A lone tryptophan sits at one end of the binding site on the bacteriophage HK97-gp10 putative tail component from Hyphomicrobiales. The rest of the site combines an exposed strand edge with helices that present methionines and other nonpolar side chains. The binder is a 64-residue miniprotein. Nothing here has been made or assayed, so every structure and outcome is a computed prediction.

Target sequence: MRAEGFDQLVIALRHAGERVEDKARKTMRRGADKIVKTAQLYAPVDKHNLEDSIHKEIGYERRGRLKIDIVMGGEVNGVNVDRYALLVHENYSSLKPGAGTIAKRMANPGVYIGEKFLERAMADSEAKLKNAMISAVAEEWTLEGGEGDSDDDDED

Starting binder: QNSGRPRIILILITFRSSGGPLVIRMTLYFLQGEDEEELEEEAAELIAEAEADPNAKVTVVEFQ

Predicted complex (target, then binder):
Amino acid sequence: MRAEGFDQLVIALRHAGERVEDKARKTMRRGADKIVKTAQLYAPVDKHNLEDSIHKEIGYERRGRLKIDIVMGGEVNGVNVDRYALLVHENYSSLKPGAGTIAKRMANPGVYIGEKFLERAMADSEAKLKNAMISAVAEEWTLEGGEGDSDDDDED
Amino acid sequence: QNSGRPRIILILITFRSSGGPLVIRMTLYFLQGEDEEELEEEAAELIAEAEADPNAKVTVVEFQ
């Protein structure tokens, strides 16, 4: 059933649109958090500066469009990490793993901890983010015949 | 027409490395309007701009 022509119904549609947008933004932020955590998991260890340099930066463009940058680099504890982070990300397979990386690999069997960790985290998370967004938006689509659908994995 | 409801939701994800910090940029767009042809053109322009970057990956979620 599509909404038509009622003042009350027009107000309901506007509220549904805002809830859809809010849910989409929340889902995006959660997805970004998971990508950050996964990249931190995949990253080699040296004094944790590399892991600690991975973070999200949130911005908005016109009309509330959400932009999230997942950034690796910058200054951590007074040390600029940019060149080191790039070296490790692109070339760690040519480096001897340190004791921290070896210990992390032993603690996380089945996880490849090494080069390209940011890129791999993105690639591994893409399908999950897409599916989470589809589910979240469909759940908030309240006026379009989805009223009987109460399958809710979203525990917020 | 359902004003205020997004007609197209886009998620654009790009991975960039150009001599500075490595960045994954994730952008969520809500495209709204009355003219379906303009919406499709706006979406196509955003996707084309993102795909012009050879390292870009584009994920599209569309609800109408």

At the start, the binder's second strand pairs with the target's strand through backbone hydrogen bonds from Leu22, Ile24, Met26 and Leu28 to target Met72, Ile70, Ile68 and Leu66, respectively. Its first and third strands rest on the target's helices. Every mutation is in the binder and is compared with the baseline, the best design so far.

Step 1 changes Arg5 to Leu, Val60 to Ser and Phe63 to Gln. Arg5 grazes target Leu13, Val60 has no stable partner, and Phe63 rests on target Ile134. The set is predicted to be harmless, with no gain, and the baseline stays. Gln63 loses that contact, but the binder shifts and its Phe15 reaches target Phe6, perhaps compensating.

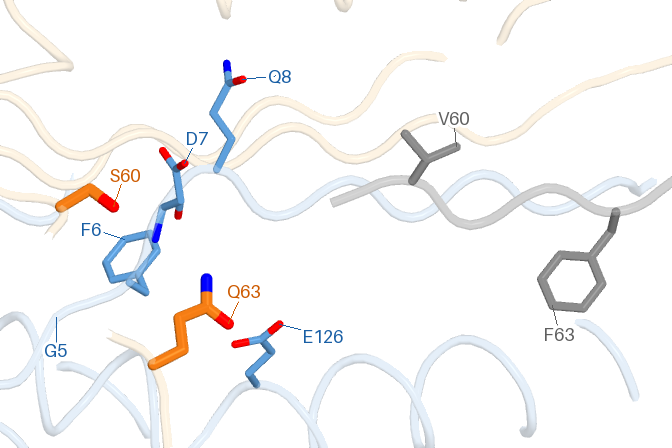
Phe63 to Gln and Val60 to Ser near target Phe6, Asp7 and Glu126, with the old binder overlaid on the new pose, old side chains gray, new ones orange and target residues blue. Only one of the repeated predictions is pictured each time, with dashes for its possible hydrogen bonds; only those that persist from model to model count as bonds in the text.

Step 2 tries Pro21 to Lys, Ile24 to Phe, Tyr29 to Gln and Phe63 to Tyr. On the target, Pro21 touches Val71 and Asp82, Ile24 Leu118 and Met122, Tyr29 Arg65, and Phe63 Ile134. The result is a poorer predicted binder. Phe24 adds target Phe6 and Glu119, and Tyr63 reaches Trp141, but the binder's Phe15 loses target Leu118. The larger ring at 24 may crowd its neighbour.

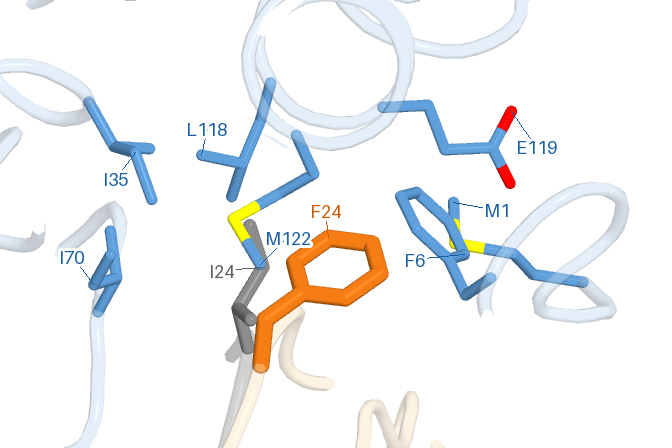
Ile24 to Phe among target Phe6, Ile70, Leu118 and Met122.

Step 3 pairs Gln32 to Arg, in a loop brushing target Glu21, with Val61 to Phe, on the third strand against target Lys130. The pair is predicted to be helpful and enters the baseline. Arg32 forms a salt bridge with Glu21, while Phe61 spreads over target Glu126, Leu129 and Lys130. Either the matched charge or the broader nonpolar surface could be responsible.

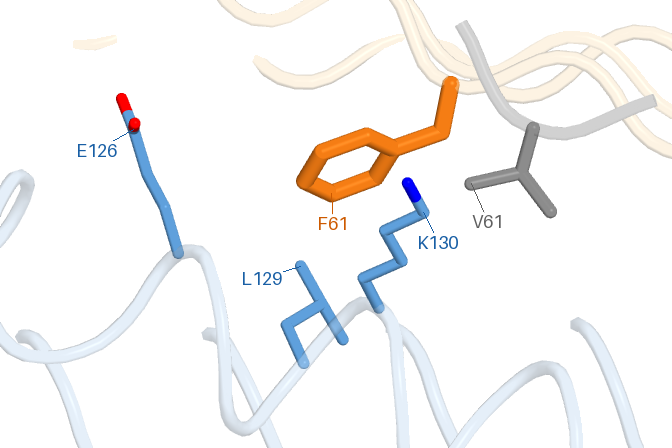
Val61 to Phe beside target Glu126, Leu129 and Lys130.

Step 4 makes Pro6 to Thr, Ile13 to Phe and Leu22 to Asn. Pro6 skims the helix around target Val20, Ile13 lies on target Met122, and Leu22 contacts target Met72, Leu86 and His89. These mutations are predicted to be very harmful. Thr6 finds target Trp141, but Phe13 has no lasting contact, and Asn22 retains only Met72, without the backbone bond. A short amide probably suits this largely nonpolar patch poorly.

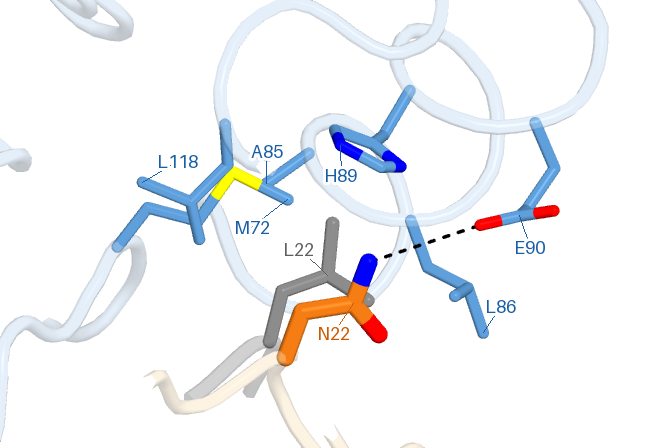
Leu22 to Asn near target Met72, Leu86 and His89.

Step 5 combines Asn2 to Met, Phe15 to Trp, Ser17 to Ala and Leu28 to Phe. Asn2 and Ser17 are marginal to the interface. Phe15 covers target His89, Leu118, Glu119 and Met122, and Leu28 sits among target Ala24, Arg25, Met28 and Leu66. A much poorer predicted binder results. Trp15 is disengaged, and Phe28 keeps its backbone bond but stops packing against Arg25 and Leu66. The larger rings may not fit.

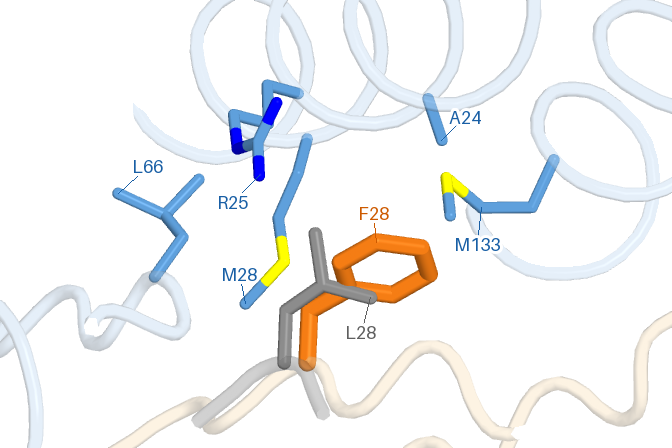
Leu28 to Phe with target Ala24, Arg25, Met28 and Leu66.

Step 6 changes Phe15 to His and Leu28 to Trp, starting from those same contacts. The predicted effect is very harmful. His15 holds nothing, Trp28 turns toward target Ile68 and Leu129, and the binder's Ile11 and Ile13 lose their packing. With step 5, this suggests that the original pair fits closely, though neither step separates the positions.

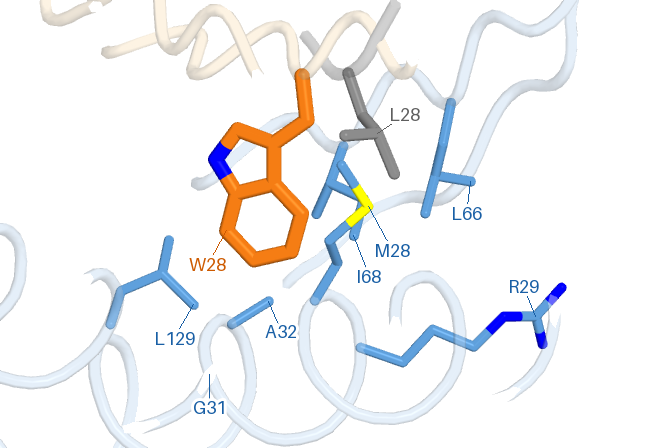
Leu28 to Trp near target Met28, Leu66, Ile68 and Leu129.

Step 7 brings Gly4 to Pro, Phe30 to Val and Arg32 to Leu. Gly4 skims the helix near target Gly17. Phe30 contacts target Glu21, Ala24 and Arg25 and has a backbone bond to Gly64, while Arg32 pairs with Glu21. This is a far poorer predicted binder. Val30 keeps only Glu21, and Leu32 has no partner. Losing the salt bridge and the backbone bond together plausibly loosens this end of the strand.

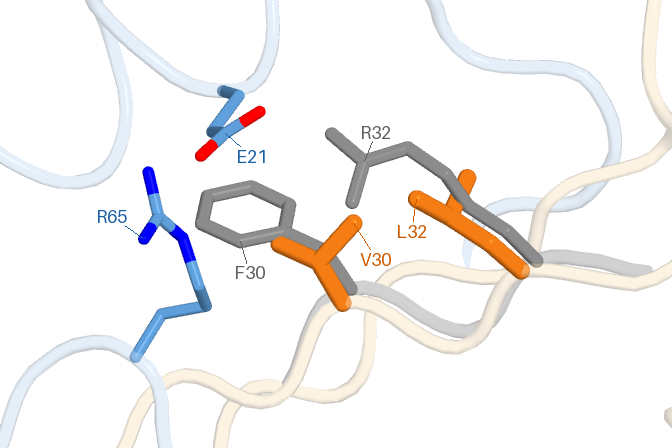
Phe30 to Val and Arg32 to Leu beside target Glu21 and Arg65.

Step 8 changes Asn2 to Ser, Gly4 to Ser and Val58 to Leu. The first two lightly touch the target around Leu13, and Val58 has no regular contact. The combination is predicted to be harmful. The new side chains make little or no contact, and the binder slides, losing its bond to target Gly64. Nothing local explains why.

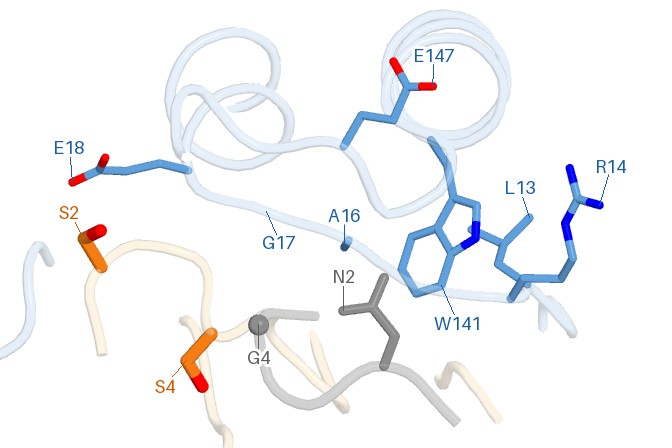
Gly4 to Ser and Asn2 to Ser near target Leu13, Gly17 and Glu18.

Step 9 tries Leu22 to Val and Ile24 to Met in the paired strand, where Leu22 touches target Met72, Leu86 and His89, and Ile24 touches target Leu118 and Met122. The design is a poorer predicted binder. Both backbone bonds survive and Met24 keeps the same partners, but Val22 falls short of His89. Reach may matter at 22, in addition to nonpolar character.

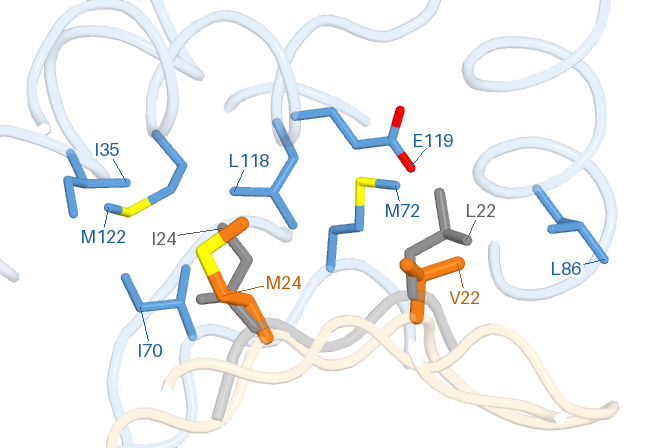
Ile24 to Met and Leu22 to Val with target Ile70, Met72, Leu86 and Met122.

Step 10 makes Pro21 to Asp, Met26 to Pro, Phe30 to Lys and Arg32 to Gln. Pro21 grazes target Asp82, Met26 bonds to target Ile68 and nestles against Met28, Ala32 and Ile35, and Phe30 and Arg32 both engage target Glu21. The set is predicted to be very harmful, and the binder cannot be placed reliably. With no structure to inspect, proline is only a suspect: it lacks the backbone NH used in strand pairing.

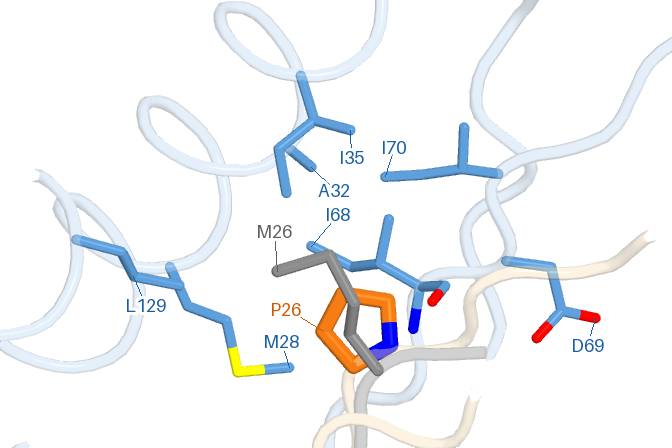
The site of Met26 to Pro, with target Met28, Ala32, Ile35 and Ile68.

Step 11 combines Pro6 to Leu, Phe30 to Ile, Leu31 to Ile and Arg32 to Gln. Pro6 and Leu31 have little or no contact, Phe30 spans target Glu21, Ala24, Arg25 and Gly64, and Arg32 holds the salt bridge. Out comes a much poorer predicted binder. Ile30 keeps only Glu21, which Gln32 merely brushes. As in step 7, positions 30 and 32 weaken together, so their effects cannot be separated.

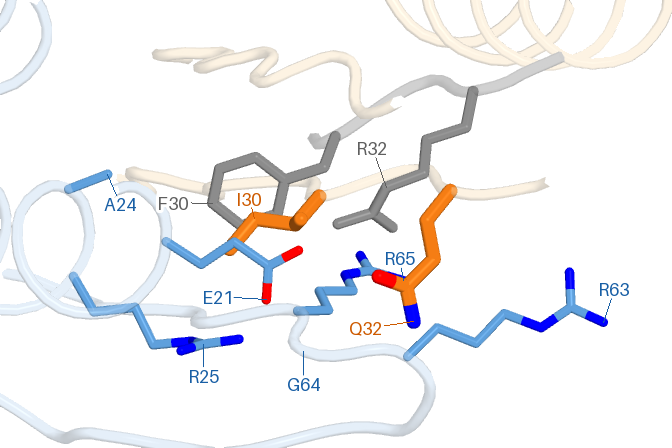
Phe30 to Ile and Arg32 to Gln near target Glu21, Arg25 and Gly64.

Step 12 makes Gly4 to Ser, Ile13 to Arg, Thr14 to Phe and Phe30 to Ile. Gly4 is peripheral, Ile13 rests on target Met122, Thr14 has no stable partner, and Phe30 lies along target Glu21, Ala24, Arg25 and Gly64. This better predicted binder becomes the baseline. Phe14 occupies the patch of target His89, Leu118, Glu119 and Met122 that Phe15 used to cover, and the binder's Leu10 takes over target Met28 from Ile11. The first strand appears to slip by one residue, leaving Arg13 mostly clear of the target. Ile30 touches target Glu21 and Arg65, and is evidently tolerable here, with Arg32 present.

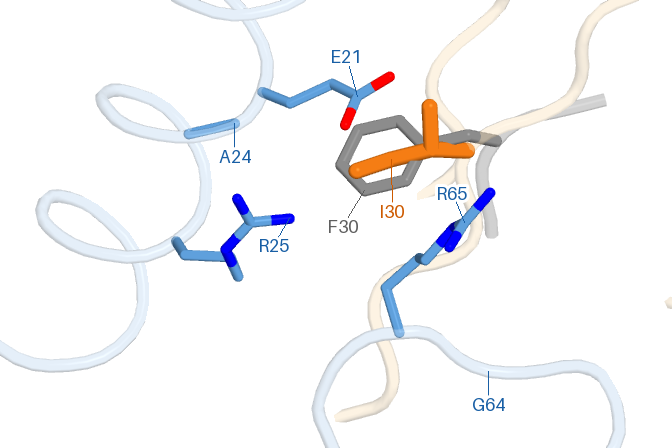
Phe30 to Ile beside target Glu21, Arg25, Gly64 and Arg65.

Step 13 changes Leu22 to Gln, Glu45 to Asp and Leu46 to Lys. Leu22 still meets target Met72, Leu86 and His89. On the binder's helix, Glu45 forms a salt bridge with target Arg63 and Leu46 leans on it. The mutations are predicted to be harmful. Gln22 gives up Leu86 and His89, and both helix positions release Arg63. The shorter acid may not reach, and lysine may be repelled.

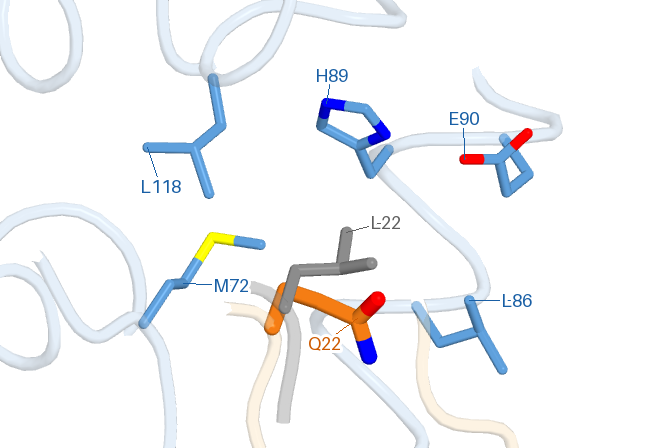
Leu22 to Gln near target Met72, Leu86 and His89.

Step 14 tries Ile30 to Arg, Glu49 to Ala and Phe61 to Val. On the target, Ile30 touches Glu21 and Arg65, Glu49 pairs with Arg63, and Phe61 covers Glu126 and Lys130. The variant is a far poorer predicted binder. Arg30 forms a salt bridge with Glu21, but Arg32 loses its own, suggesting competition for one acid. Ala49 cannot hold Arg63, and Val61 is left with only glancing contacts.

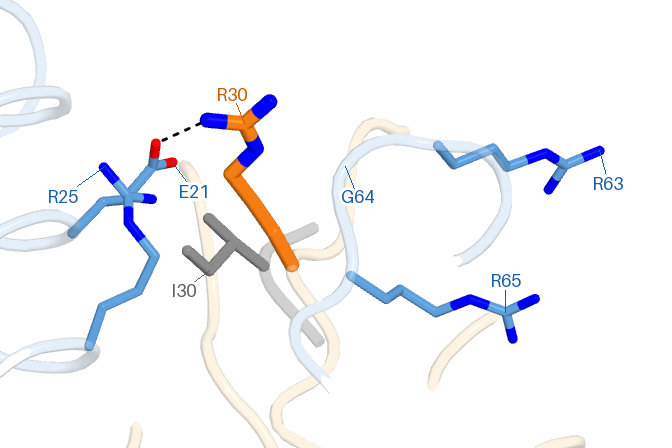
Ile30 to Arg with target Glu21, Arg25 and Arg65.

Step 15 brings Pro21 to Arg, Leu31 to Met and Ala48 to Glu. Pro21 lies against target Val71 and Asp82, and the other two have no consistent contact. The set is predicted to be helpful and is carried forward. Arg21 keeps those partners, adds target Gly73 and forms a salt bridge with Asp82, although the binder's Leu22 loses its backbone bond. Met31 and Glu48 stay off the target, making Arg21 the likeliest, though unproven, contributor.

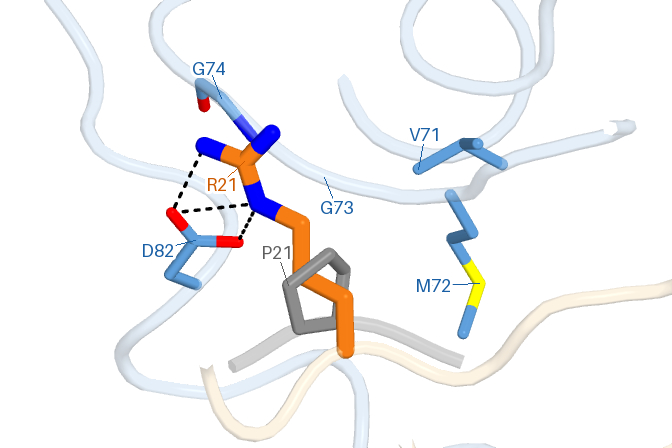
Pro21 to Arg beside target Val71, Gly73 and Asp82.

Step 16 pairs Ile30 to Gly with Glu42 to Gln. Ile30 contacts target Glu21 and bonds to Gly64, while Glu42 forms a salt bridge with target Arg65. The pair is predicted to be harmful. Gly30 keeps only the backbone bond, and neutral Gln42 lets go of Arg65. Lost packing, a more flexible strand and the missing charge could each contribute.

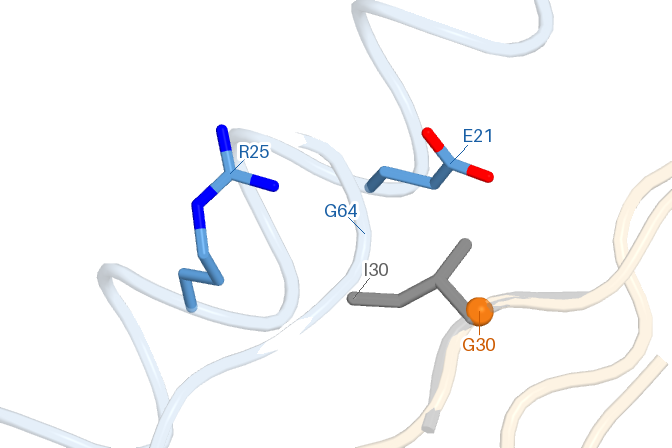
Ile30 to Gly near target Glu21, Arg25 and Gly64.

Step 17 changes Arg13 to Ser, Arg21 to Lys and Val23 to Leu. Arg13 grazes target Met122, Arg21 pairs with target Asp82, and Val23 rests on target Asp69 and Val71. The changes are predicted to be harmless but bring no advantage, so the baseline stands. Leu23 keeps the same partners, while Ser13 and Lys21 touch only lightly. The Asp82 salt bridge therefore seems dispensable, at least when a positive charge remains nearby.

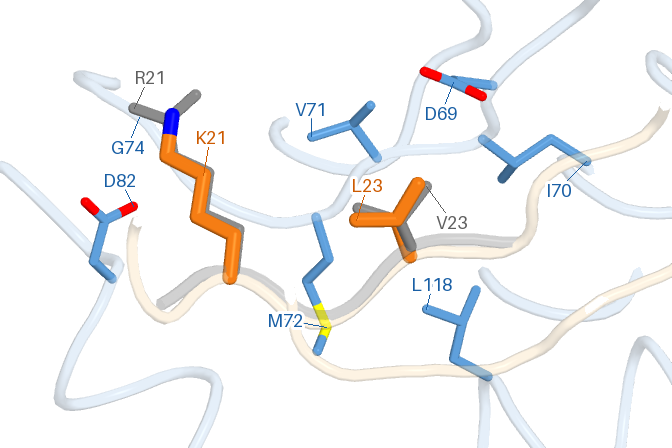
Arg21 to Lys and Val23 to Leu with target Asp69, Val71 and Asp82.

Step 18 combines Arg13 to Gly, Glu42 to Ser, Phe61 to Glu and Phe63 to Val. Arg13 is marginal, Glu42 pairs with target Arg65, and the phenylalanines together cover target Glu126, Lys130, Met133 and Ile134. It yields a much poorer predicted binder. Glu61 gains a salt bridge with Lys130, but Ser42 loses Arg65 and Val63 moves to target Val137 as the binder shifts. The new charge pair seems a poor exchange for broad aromatic packing.

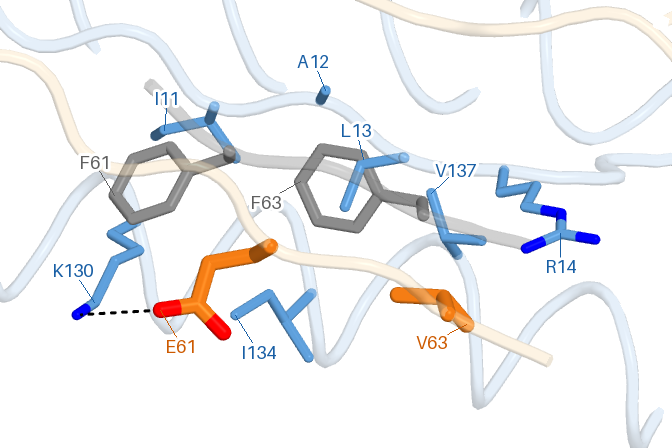
Phe63 to Val and Phe61 to Glu near target Lys130, Ile134 and Val137.

Step 19 makes Ser4 to Trp, Met26 to Gln and Phe61 to Glu. Ser4 brushes target Leu13 and Trp141, Met26 sits against target Met28, Ala32 and Ile35, and Phe61 lies on target Glu126 and Lys130. The prediction is again very harmful. Trp4 finds no partner, Gln26 loses Ile35, and Glu61 makes backbone bonds to target Val10 and Ala12 in an altered pose. Polar groups at two packing positions probably unsettle the fit.

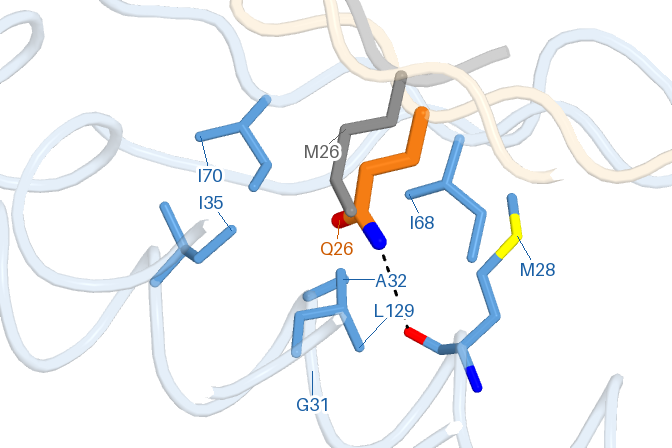
Met26 to Gln among target Met28, Ala32, Ile35 and Ile68.

The best design is the one from step 15, which also carries the mutations of steps 3 and 12. It is a far better predicted binder than the start, and its interface is modelled with confidence.

Final binder: QNSSRPRIILILRFFRSSGGRLVIRMTLYIMRGEDEEELEEEAAELIEEAEADPNAKVTVFEFQ

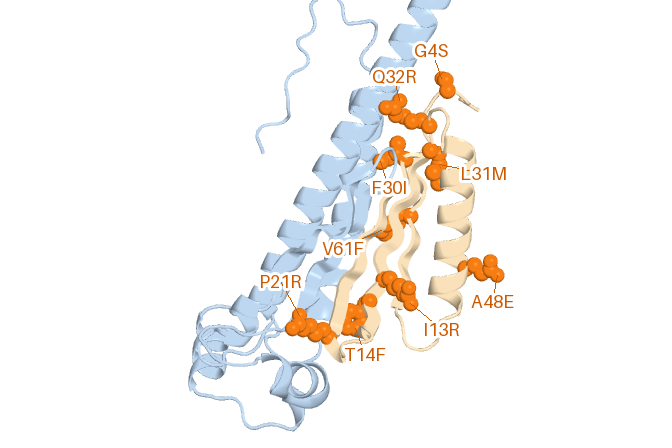
The final complex, with the target pale blue, the binder pale orange and the side chains that differ from the start as orange spheres.

The predictions favor a binder that extends the target's sheet, with backbone bonds from positions 24, 26, 28 and 30 to target Ile70, Ile68, Leu66 and Gly64. That strand does best with medium-sized nonpolar side chains: Leu22 reaching target Leu86 and His89, Ile24 on Leu118 and Met122, Met26 on Ala32 and Ile35, and Leu28 on Ala24 and Met28. On either side, the favored designs place a phenylalanine over target Leu118 and Met122, finally from position 14, and Phe61 and Phe63 along the helix from target Glu126 to Ile134. Target Trp141 is met by the binder's Arg5 and Pro6.

Around the rim, the predictions favor complementary charge: Arg32 for target Glu21, Arg or Lys at 21 near target Asp82, and helix acids such as Glu42 facing target Arg65 and Arg63. They disfavor designs with proline in the middle of the paired strand, shorter or polar residues at 22, larger rings at 24 or 28, glycine or a competing arginine at 30, or glutamate at 61. Since these mutations all came in groups, each preference is an inference.